# An antibody Fv against a cyclic nucleotide-binding domain-containing protein

The target is a cyclic nucleotide-binding domain-containing protein from Bacteroidota.

Target sequence: MNKNLLKENILKNVEISNADMNKICDHFEPYTVQKGEFLLTQGSICKFEGFVLEGCFRVFTLDKKGNENTLYFAAKDWWLMDLDSFMNQTPSDLNMQALENSKVLMIDKSNKQFLYEQLPVVEKLFRIMSQKSIAAWQRRVVRNHSLTAKERYQYFIDTYSEIASKLTDRQISSYLGITHEFLSKIKKKKE

Starting Fv, with heavy (H:) and light (L:) chains each numbered sequentially: VH: EVQLVESGGGLVKPGGSLRLSCAASGEAFRAYDMHWVRQTPEKRLEWVATISNNGGSTYFPDSVKGRFTISRDNAKNSLYLQMNSLRAEDTAVYYCARSSEDENWPQPYGMGVWGQGTTVTVSS VL: DIVMTQTPLSLSVTPGQPASISCKSSQRLVDELGNNNLNWYLQKPGQSPQLLIYYATNRASGVPDRFSGSGSGTDFTLKISRVEAEDVGVYYCMQALQLPYTFGGGTKVEIK

A model of the two together, with the target as the first chain:
């Protein structure tokens, strides 16, 4: 499995030697995941951090009534993880499901700890990526407080048009925190 | 596919005023920071103003600070540039532009949507 | 203010041949998150500017892969691997690290 996309992603965050880059990439193992398969189920421990080479995943929770609450989607060039469960090795509140046939590069906790110990740049890499992720989540929280559901829908379509084309209305409404019926009304009025 | 359409340009004498408008199509206008950028007759591009998505912050280069005001009306999907005390060097094509955003990226980047421009000529 | 210097001022290129445009900033454009805050725009004849590259290396949506951005710090390059007739126009770099945002002077690309 070609790892060039992972290398390009890492280079967006840090300057790094070819030797260190190769050592990092050698600790990521390839996995093929079929449409509908789960990489993580709610209640299980997350044993990996993943990087999506191809395909699309949905990361979501189920409440006691069975309602789905989607946190995010991960497609090509996205990282895929439950950081809380992975770092603490505790049961996850999340499900990770492939929405199409997908390819993922994965690293387990012990190999990631080895990289932290051997390569100082790995700490910088994950610090930078974590800071970027926190900033992106903060902006999403601000939008959820300040925008209407109709505006959040249009924003999602504007900014994630490629991912949005792969999703059902139920999945989109779960992400926006609205009912499927309300999303249908939003879409009809736009038409 | 949001579209931006500027209006309000024209010929004005030095010391005069003009108000430019930018109408945005689409439903998420208030999610984005907005900008004015001008292009001089020599084809140089100059950033003129920025306004935050909620209108709470505005920014200007020294060349126009104190003379130009930027505002927005999110209910009307409209952006405005009030230009006072106009000078010959303010002659340009004025574009409105919208910041680009990506949920996987930490900050807005670039200006991904531009209007067609409106011409302001300041001449005696 | 950060001064942006583009070279060359103009290019005449045979169709199908590569082109390269340089942009140099008066100070480093890298932020605390490691991003190089350098964007590239193309203004085709009679049109408004359009975004090509952001953060020095990322292609904007819909931009063909024959366009590539590279560089870091103060030295940045836009390359067109095979110039096509639709690529003619004026190319501008812009820094977005700090206010006031500033553009390079432009590089006019023409077909021979």
């Amino acid at each position: 499995m070609n790892k060039n996309l992972l290398k390009e992603n890492i280079l967006k965050n840090v300057e790094i030697s070819n030797a260190d880059m190769n050592k990092i990439c050698d600790h990521f193992e390839p996995y093929t995941v079929q449409k509908g398969e789960f990489l993580l189920t709610q209640g299980s421990i997350c044993k990996f951090e993943g990087f999506v080479l191809e395909g699309c995943f949905r990361v979501f929770t189920l409440d006691k009534k069975g309602n789905e609450n989607t946190l995010y989607f991960a497609a090509k060039d996205w990282w895929l993880m439950d950081l809380d469960s992975f770092m603490n090795q505790t049961p996850s509140d999340l499900n990770m499901q492939a929405l199409e046939n997908s390819k993922v590069l994965m690293i387990d906790k012990s190999n990631k700890q080895f990289l932290y110990e051997q390569l100082p740049v790995v700490e910088k890499l994950f610090r930078i990526m974590s800071q970027k992720s926190i900033a992106a989540w903060q902006r999403r929280v601000v939008r959820n407080h300040s925008l209407t559901a109709k505006e959040r829908y249009q924003y999602f379509i504007d900014t994630y048009s490629e991912i949005a084309s792969k999703l059902t209305d139920r999945q989109i409404s779960s992400y926006l925190g609205i009912t499927h019926e309300f999303l249908s009304k939003i879409k009809k009025k736009k038409e | 596919e949001v579209q931006l359409v500027e209006s309000g340009g024209g010929l004005v004498k030095p010391g005069g005023s003009l108000r430019l408008s930018c109408a945005a199509s689409g439903e998420a206008f208030r999610a984005y920071d907005m900008h004015w950028v001008r292009q001089t007759p020599e084809k140089r591009l100059e950033w003129v103003a920025t306004i935050s998505n909620n209108g709470g912050s505005t920014y200007f280069p020294d060349s126009v600070k104190g003379r130009f005001t930027i505002s927005r009306d999110n209910a009307k999907n409209s952006l405005y540039l009030q230009m006072n005390s106009l000078r010959a060097e303010d002659t340009a094509v004025y574009y409105c532009a919208r910041s680009s955003e990506d949920e996987n990226w930490p900050q807005p980047y670039g200006m991904g949507v531009w209007g067609q421009g409106t011409t302001v000529t300041v001449s005696s | 203010d950060i001064v942006m210097t583009q070279t060359p001022l103009s290019l005449s290129v045979t169709p199908g041949q590569p082109a390269s445009i340089s942009c140099k900033s008066s100070q480093r454009l890298v932020d605390e998150l490691g991003n190089n805050n350098l964007n590239w725009y193309l203004q085709k004849p009679g049109q408004s500017p359009q975004l090509l590259i952001y953060y020095a290396t990322n292609r904007a949506s819909g931009v063909p892969d024959r366009f590539s951005g590279s560089g870091s710090g103060t030295d940045f390059t836009l390359k067109i691997s095979r110039v096509e007739a639709e690529d003619v126009g004026v190319y501008y770099c812009m820094q977005a690290l700090q206010l006031p945002y500033t553009f390079g002077g432009g590089t006019k690309v023409e077909i021979k």

All structures and binding changes described here are computed predictions, not laboratory measurements.

## The heavy-chain loops

The H:Q107E mutant is compared with the starting design, and its predicted binding is far worse. H:Gln107, in CDR-H3, only grazes target Arg139, yet with glutamate there the complex cannot be modelled with confidence. An acid beside an arginine might look attractive, and the sparse contacts do not explain the loss. The starting design remains the current lead.

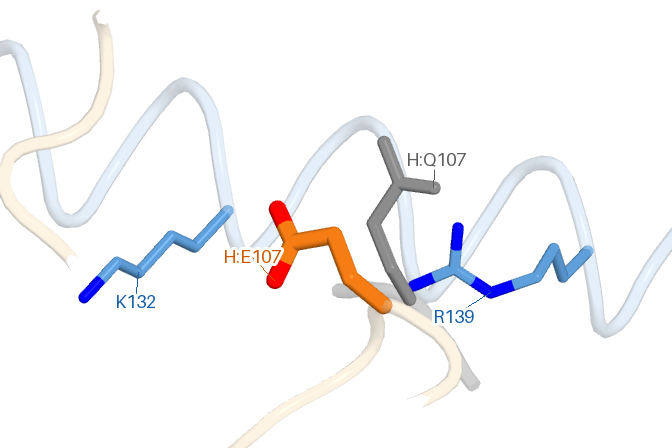
H:Q107E beside target Lys132 and Arg139, with the old side chain gray, the new one orange and target residues blue. Here and below, any dashes link polar atoms that lie close in one sampled model; the description keeps to bonds found in a majority of the models.

H:R30M+H:N104Y is predicted to make the Fv bind far worse, leaving no reliable binding mode. In the current lead, H:Arg30 of CDR-H1 forms a salt bridge with target Glu151, hydrogen-bonds to the Ser146 backbone and lies against Leu147, while H:Asn104 of CDR-H3 rests on target Trp78. Methionine cannot supply arginine's polar bonds, and tyrosine needs more room than asparagine, so either substitution could be responsible.

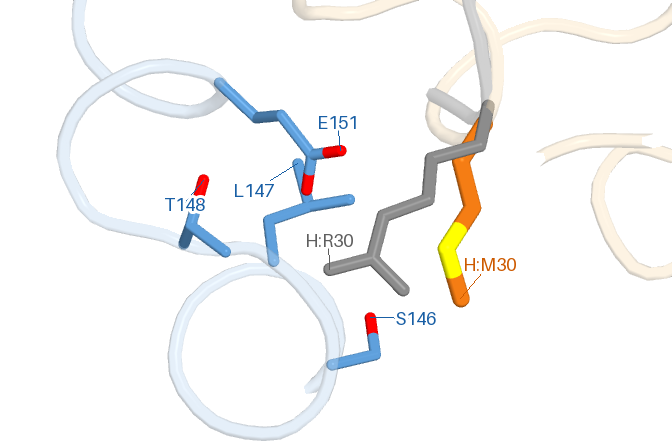
H:R30M with target Ser146, Leu147, Thr148 and Glu151.

## CDR-L1 and the patch around target Asn13

Given L:G34M, predicted binding rises. L:Gly34 has no side chain and only skims the target, whereas methionine settles against target Asn13, Val14, Lys124 and Ile128, plausibly covering nonpolar surface that glycine leaves open. In CDR-H3, H:Trp105 gains contact with target Lys132 and Ser133 as H:Pro106 loses its packing against Lys132. This mutant becomes the current lead.

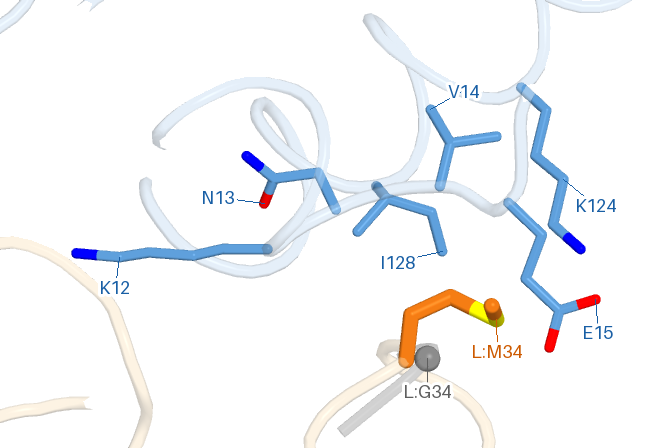
L:G34M among target Asn13, Val14, Lys124 and Ile128.

Versus the current lead, H:A28F+L:M34F is predicted to bind worse. L:Phe34 still meets target Asn13 and Val14 but gives up Lys124 and Ile128. In CDR-H1, H:Phe28 keeps alanine's contact with target Gln154 and trades Tyr155 for Asp158. A rigid ring may fit less well at either site, but the two effects cannot be separated.

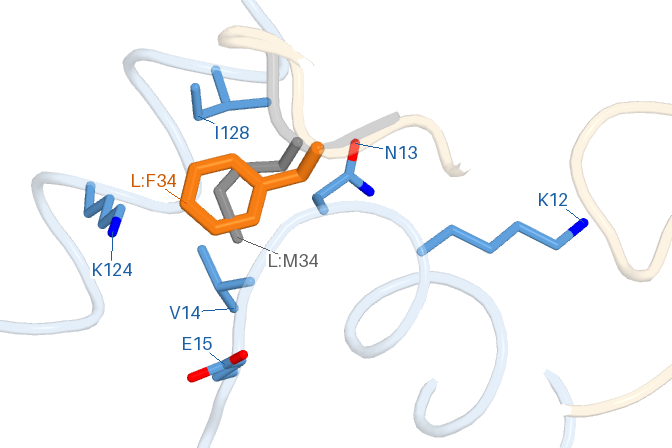
L:M34F among target Asn13, Val14, Lys124 and Ile128.

## Around target Tyr155 and Tyr160

If we introduce H:Y32V+L:S61T, we can expect looser binding. H:Tyr32 of CDR-H1 leans on target Tyr155, while the shorter valine makes no lasting contact. The salt bridges from H:Glu27 to target Lys150 and from H:Arg98 to target Asp158 also disappear, as does the packing of H:Ala28 against target Gln154. Position L:61 in CDR-L2 only brushes target Ser161 with either residue, so the valine is the likelier cause.

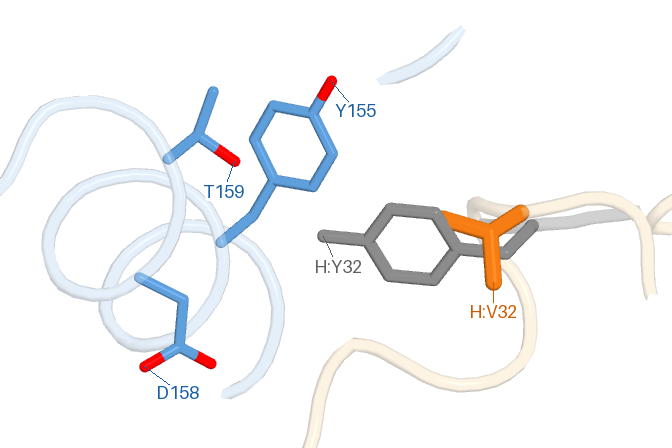
H:Y32V beside target Tyr155, Asp158 and Thr159.

The modelled complex bearing H:P106L+L:M34G is likely tighter than that of the current lead. H:Pro106 makes only glancing contact with target Arg139. Leucine fits against target Ala136 and Tyr160, and its backbone hydrogen-bonds to Arg139. H:Glu103 gains a backbone hydrogen bond to Tyr160, although H:Glu27 loses its salt bridge and H:Glu101 its packing against target Tyr155.

The return to L:Gly34 gives up the methionine contacts and leaves H:P106L as the only difference from the start. The advantage over the start therefore belongs to leucine, probably because its branched side chain suits this nonpolar spot. This mutant becomes the current lead.

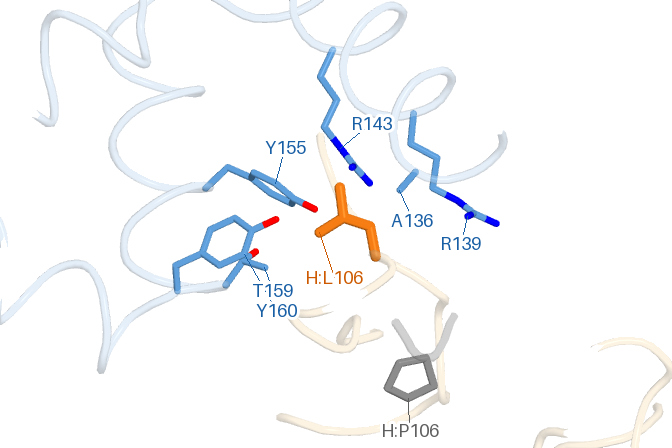
H:P106L near target Ala136, Arg139 and Tyr160, with the old binder laid onto the new pose.

## CDR-L2 and CDR-H1

The L:T57E mutant is set against the current lead, and its predicted binding is worse. Threonine and glutamate at this CDR-L2 position both make only marginal contact with target Lys12, and the new acid forms no salt bridge with it. The contacts offer no clear reason for the loss.

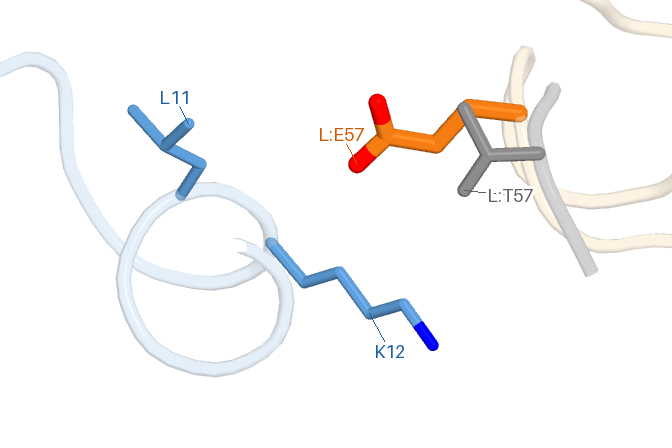
L:T57E beside target Leu11 and Lys12.

H:E27D+L:S61T is predicted to make the Fv bind about as well as before. In the current lead, H:Glu27 of CDR-H1 sits near the like charge of target Asp158. The shorter aspartate instead lies against target Lys150 and Gln154 and forms a salt bridge with the lysine, while L:Thr61 stays at the fringe of target Ser161. The neater charge pairing brings no evident net gain, and neither substitution is carried forward from this mutant.

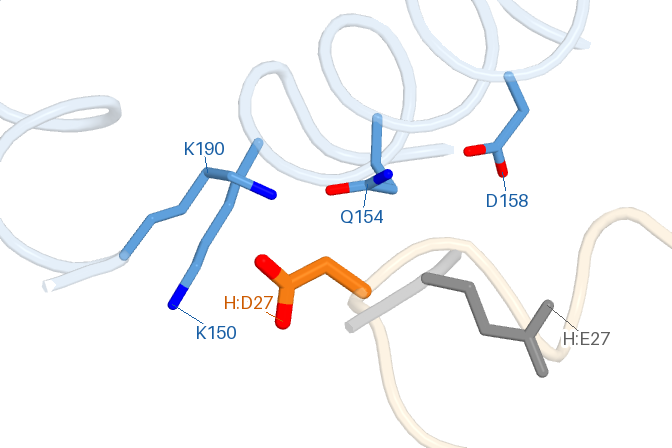
H:E27D with target Lys150, Gln154 and Asp158.

Given H:E27F+H:R30K, computed binding stays about level. H:Lys30 reproduces arginine's contacts with target Ser146, Leu147 and Glu151, including the salt bridge, which suggests that either long cation can serve. H:Phe27 removes the acid near target Asp158 but hardly reaches Gln154, and H:Glu103 loses its backbone hydrogen bond to target Tyr160. The current lead is unchanged.

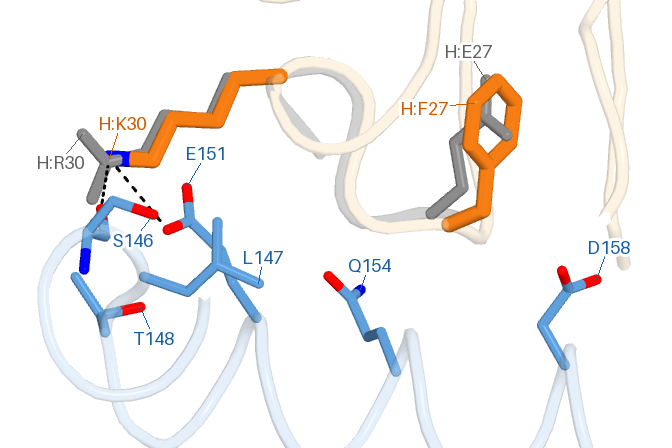
H:E27F+H:R30K with target Ser146, Leu147, Glu151, Gln154 and Asp158.

Versus the current lead, H:Y32I is expected to bind worse. Isoleucine, like valine before it, fails to maintain tyrosine's contact with target Tyr155. Here the substitution stands alone, so the loss can be assigned to this position. Hydrophobicity appears insufficient without the reach and flat face of the ring.

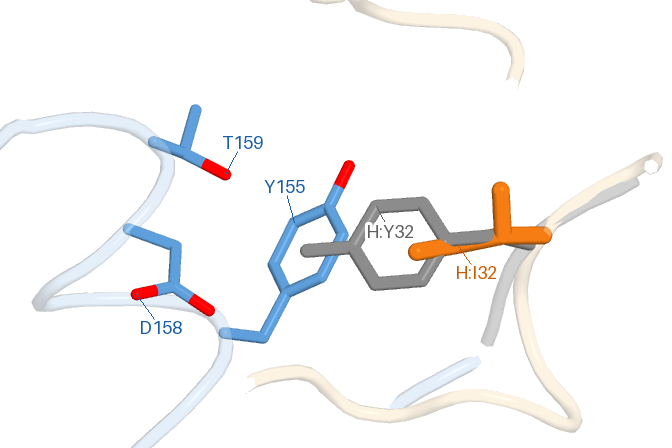
H:Y32I beside target Tyr155, Asp158 and Thr159.

## CDR-H3 along the target helix from Lys132 to Arg139

If we introduce H:D102H+H:Q107E, the prediction is far looser binding. H:Asp102 has no persistent target contact, and H:Gln107 only skims target Lys132 and Arg139, yet the mutant cannot be placed reliably on the target. This echoes H:Q107E alone and reveals little about the histidine.

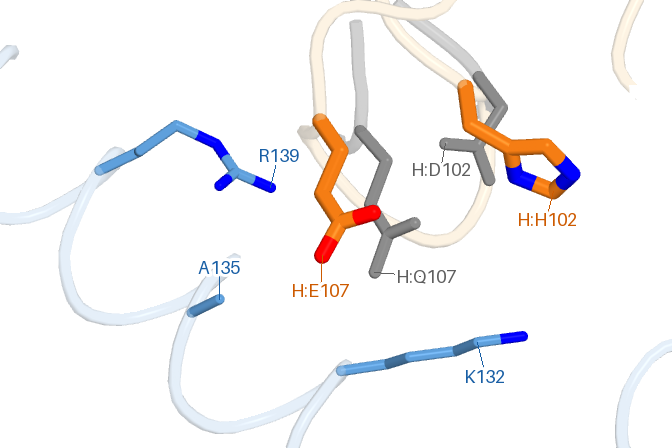
H:D102H+H:Q107E near target Lys132, Ala135 and Arg139.

The modelled complex bearing H:Q107R+L:N58I is likely far looser than that of the current lead. Arginine replaces a neutral, lightly engaged glutamine with a positive charge close to target Lys132. In CDR-L2, isoleucine forfeits the hydrogen bond from L:Asn58 to target Lys12. H:Leu106 also loses its backbone bond to target Arg139, although H:Glu103 gains contact with Thr159. Repulsion and the missing hydrogen bonds may both contribute.

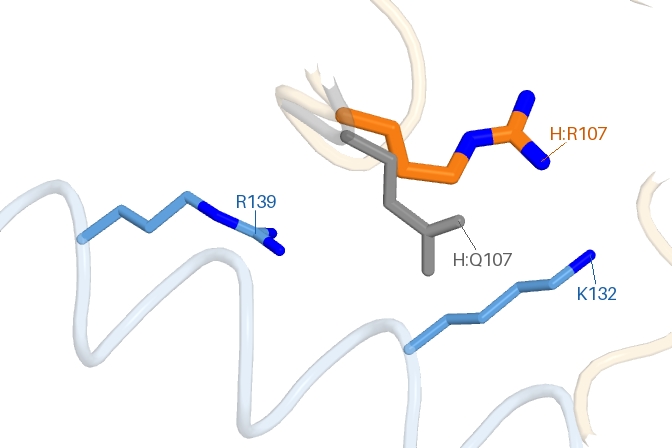
H:Q107R beside target Lys132 and Arg139.

The H:R30S+H:L106G mutant is weighed against the current lead, and its predicted binding is worse. Serine reduces the H:Arg30 network to a hydrogen bond with target Glu151. Glycine keeps the backbone bond to target Arg139 but has no side chain to offer Ala136 and Tyr160. Other contacts shift too, with H:Asn104 leaving target Trp78 and H:Glu101 regaining Tyr155. Both shortened residues shed contacts, so neither alone can be blamed.

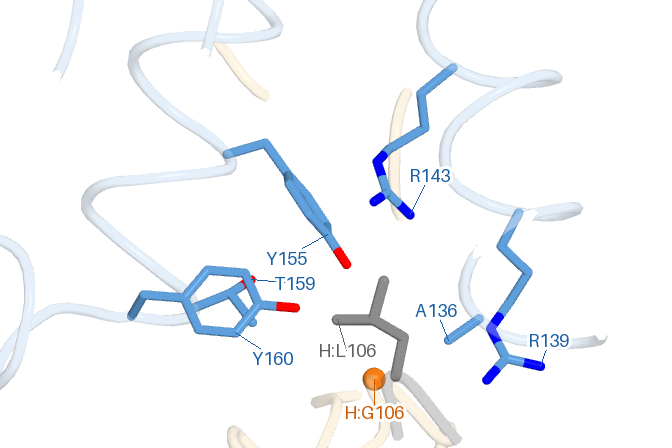
H:L106G near target Ala136, Arg139 and Tyr160.

H:Q107D+L:T57K is predicted to make the Fv bind far worse, with no trustworthy arrangement of the complex. Both original residues touch the target only lightly, H:Gln107 at Lys132 and Arg139 and L:Thr57 at Lys12. These contacts do not account for so large a loss, but it matches the other mutants that put a charge at H:107.

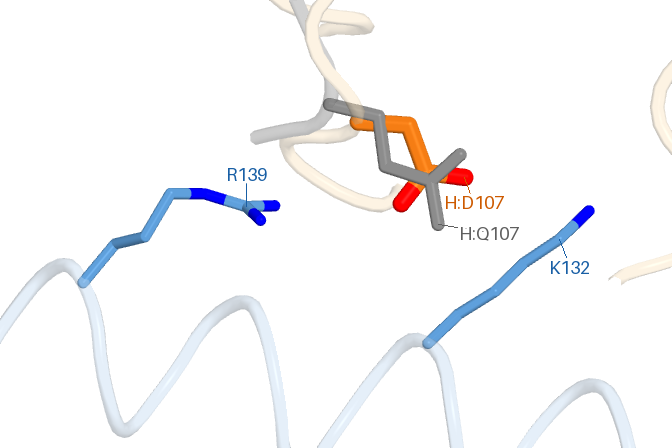
H:Q107D beside target Lys132 and Arg139.

## The target's Trp78 strand and the surface facing CDR-H1

Given H:E27D+H:N104Q, predicted binding rises. H:Asn104 rests on target Trp78 and hydrogen-bonds to the Asp77 backbone. Glutamine, longer by a methylene, keeps both contacts and also bonds to the backbone of target Trp79. H:Asp27 again exchanges proximity to target Asp158 for a salt bridge with Lys150. Since H:E27D made little difference alongside L:S61T, glutamine is the likelier source of the gain, though it is not tested alone. The mutant becomes the current lead, carrying both substitutions.

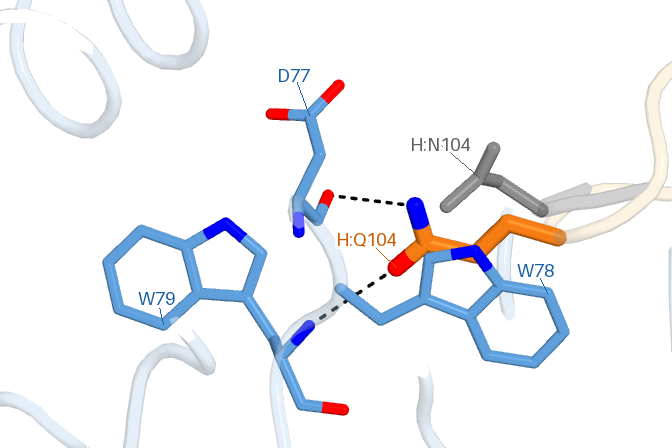
H:N104Q against target Asp77, Trp78 and Trp79.

Versus the current lead, H:R30N+H:A31Q is computed to bind worse. H:Asn30 hydrogen-bonds to target Glu151 but lacks arginine's salt bridge and its contacts with Ser146 and Leu147. Next to it, H:Gln31 bonds to target Arg143 and lies against Leu147, which alanine only grazes. These additions apparently do not make up for the lost arginine, and the pair is not kept.

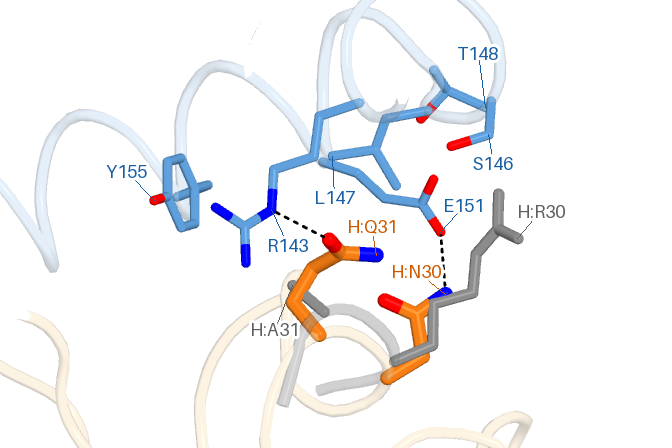
H:R30N+H:A31Q with target Arg143, Ser146, Leu147 and Glu151.

## The interface as a whole

The best design overall carries H:E27D+H:N104Q+H:P106L. It is predicted to bind far better than the start, and its interface is modelled with confidence.

Final sequence: VH: EVQLVESGGGLVKPGGSLRLSCAASGDAFRAYDMHWVRQTPEKRLEWVATISNNGGSTYFPDSVKGRFTISRDNAKNSLYLQMNSLRAEDTAVYYCARSSEDEQWLQPYGMGVWGQGTTVTVSS VL: DIVMTQTPLSLSVTPGQPASISCKSSQRLVDELGNNNLNWYLQKPGQSPQLLIYYATNRASGVPDRFSGSGSGTDFTLKISRVEAEDVGVYYCMQALQLPYTFGGGTKVEIK

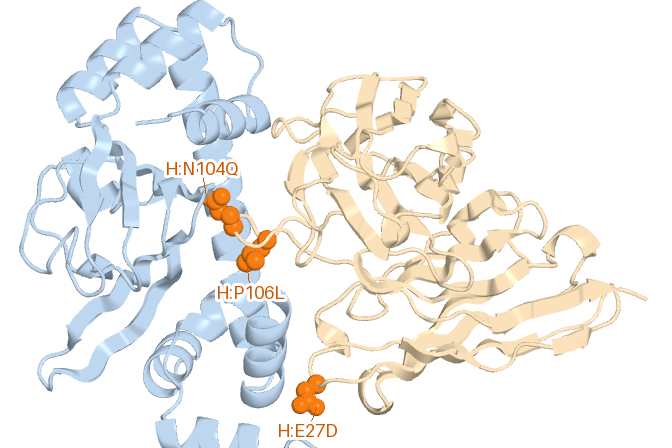
The final complex, with the target pale blue, the binder pale orange and the side chains that differ from the start as orange spheres.

The predictions favor an interface carried mainly by the heavy chain. In CDR-H3, they favor a nonpolar leucine at H:106 against target Ala136 and, less certainly, a long amide at H:104 that reaches the backbone around target Trp78. In CDR-H1, they favor an aromatic ring at H:32 against target Tyr155 and a long cation at H:30 for target Glu151. Position H:27 appears more tolerant, with aspartate able to pair with target Lys150.

Several unvaried residues support the final model. H:Trp105 lies across target Met129, Lys132 and Ser133, H:Glu101 pairs with target Arg139 and Arg143, and H:Arg98 pairs with target Asp158, while L:Leu33 and L:Asn35 engage Lys132. Methionine at L:34 improves predicted binding of the starting design, but is untested together with H:Leu106.

Above all, the predictions favor keeping neutral glutamine at H:107. Every mutant with a charge there fares far worse, although only glutamate is tested alone. They also argue against branched aliphatic residues at H:32, glutamate at L:57 and, on the evidence of paired substitutions, uncharged residues at H:30 or glycine at H:106.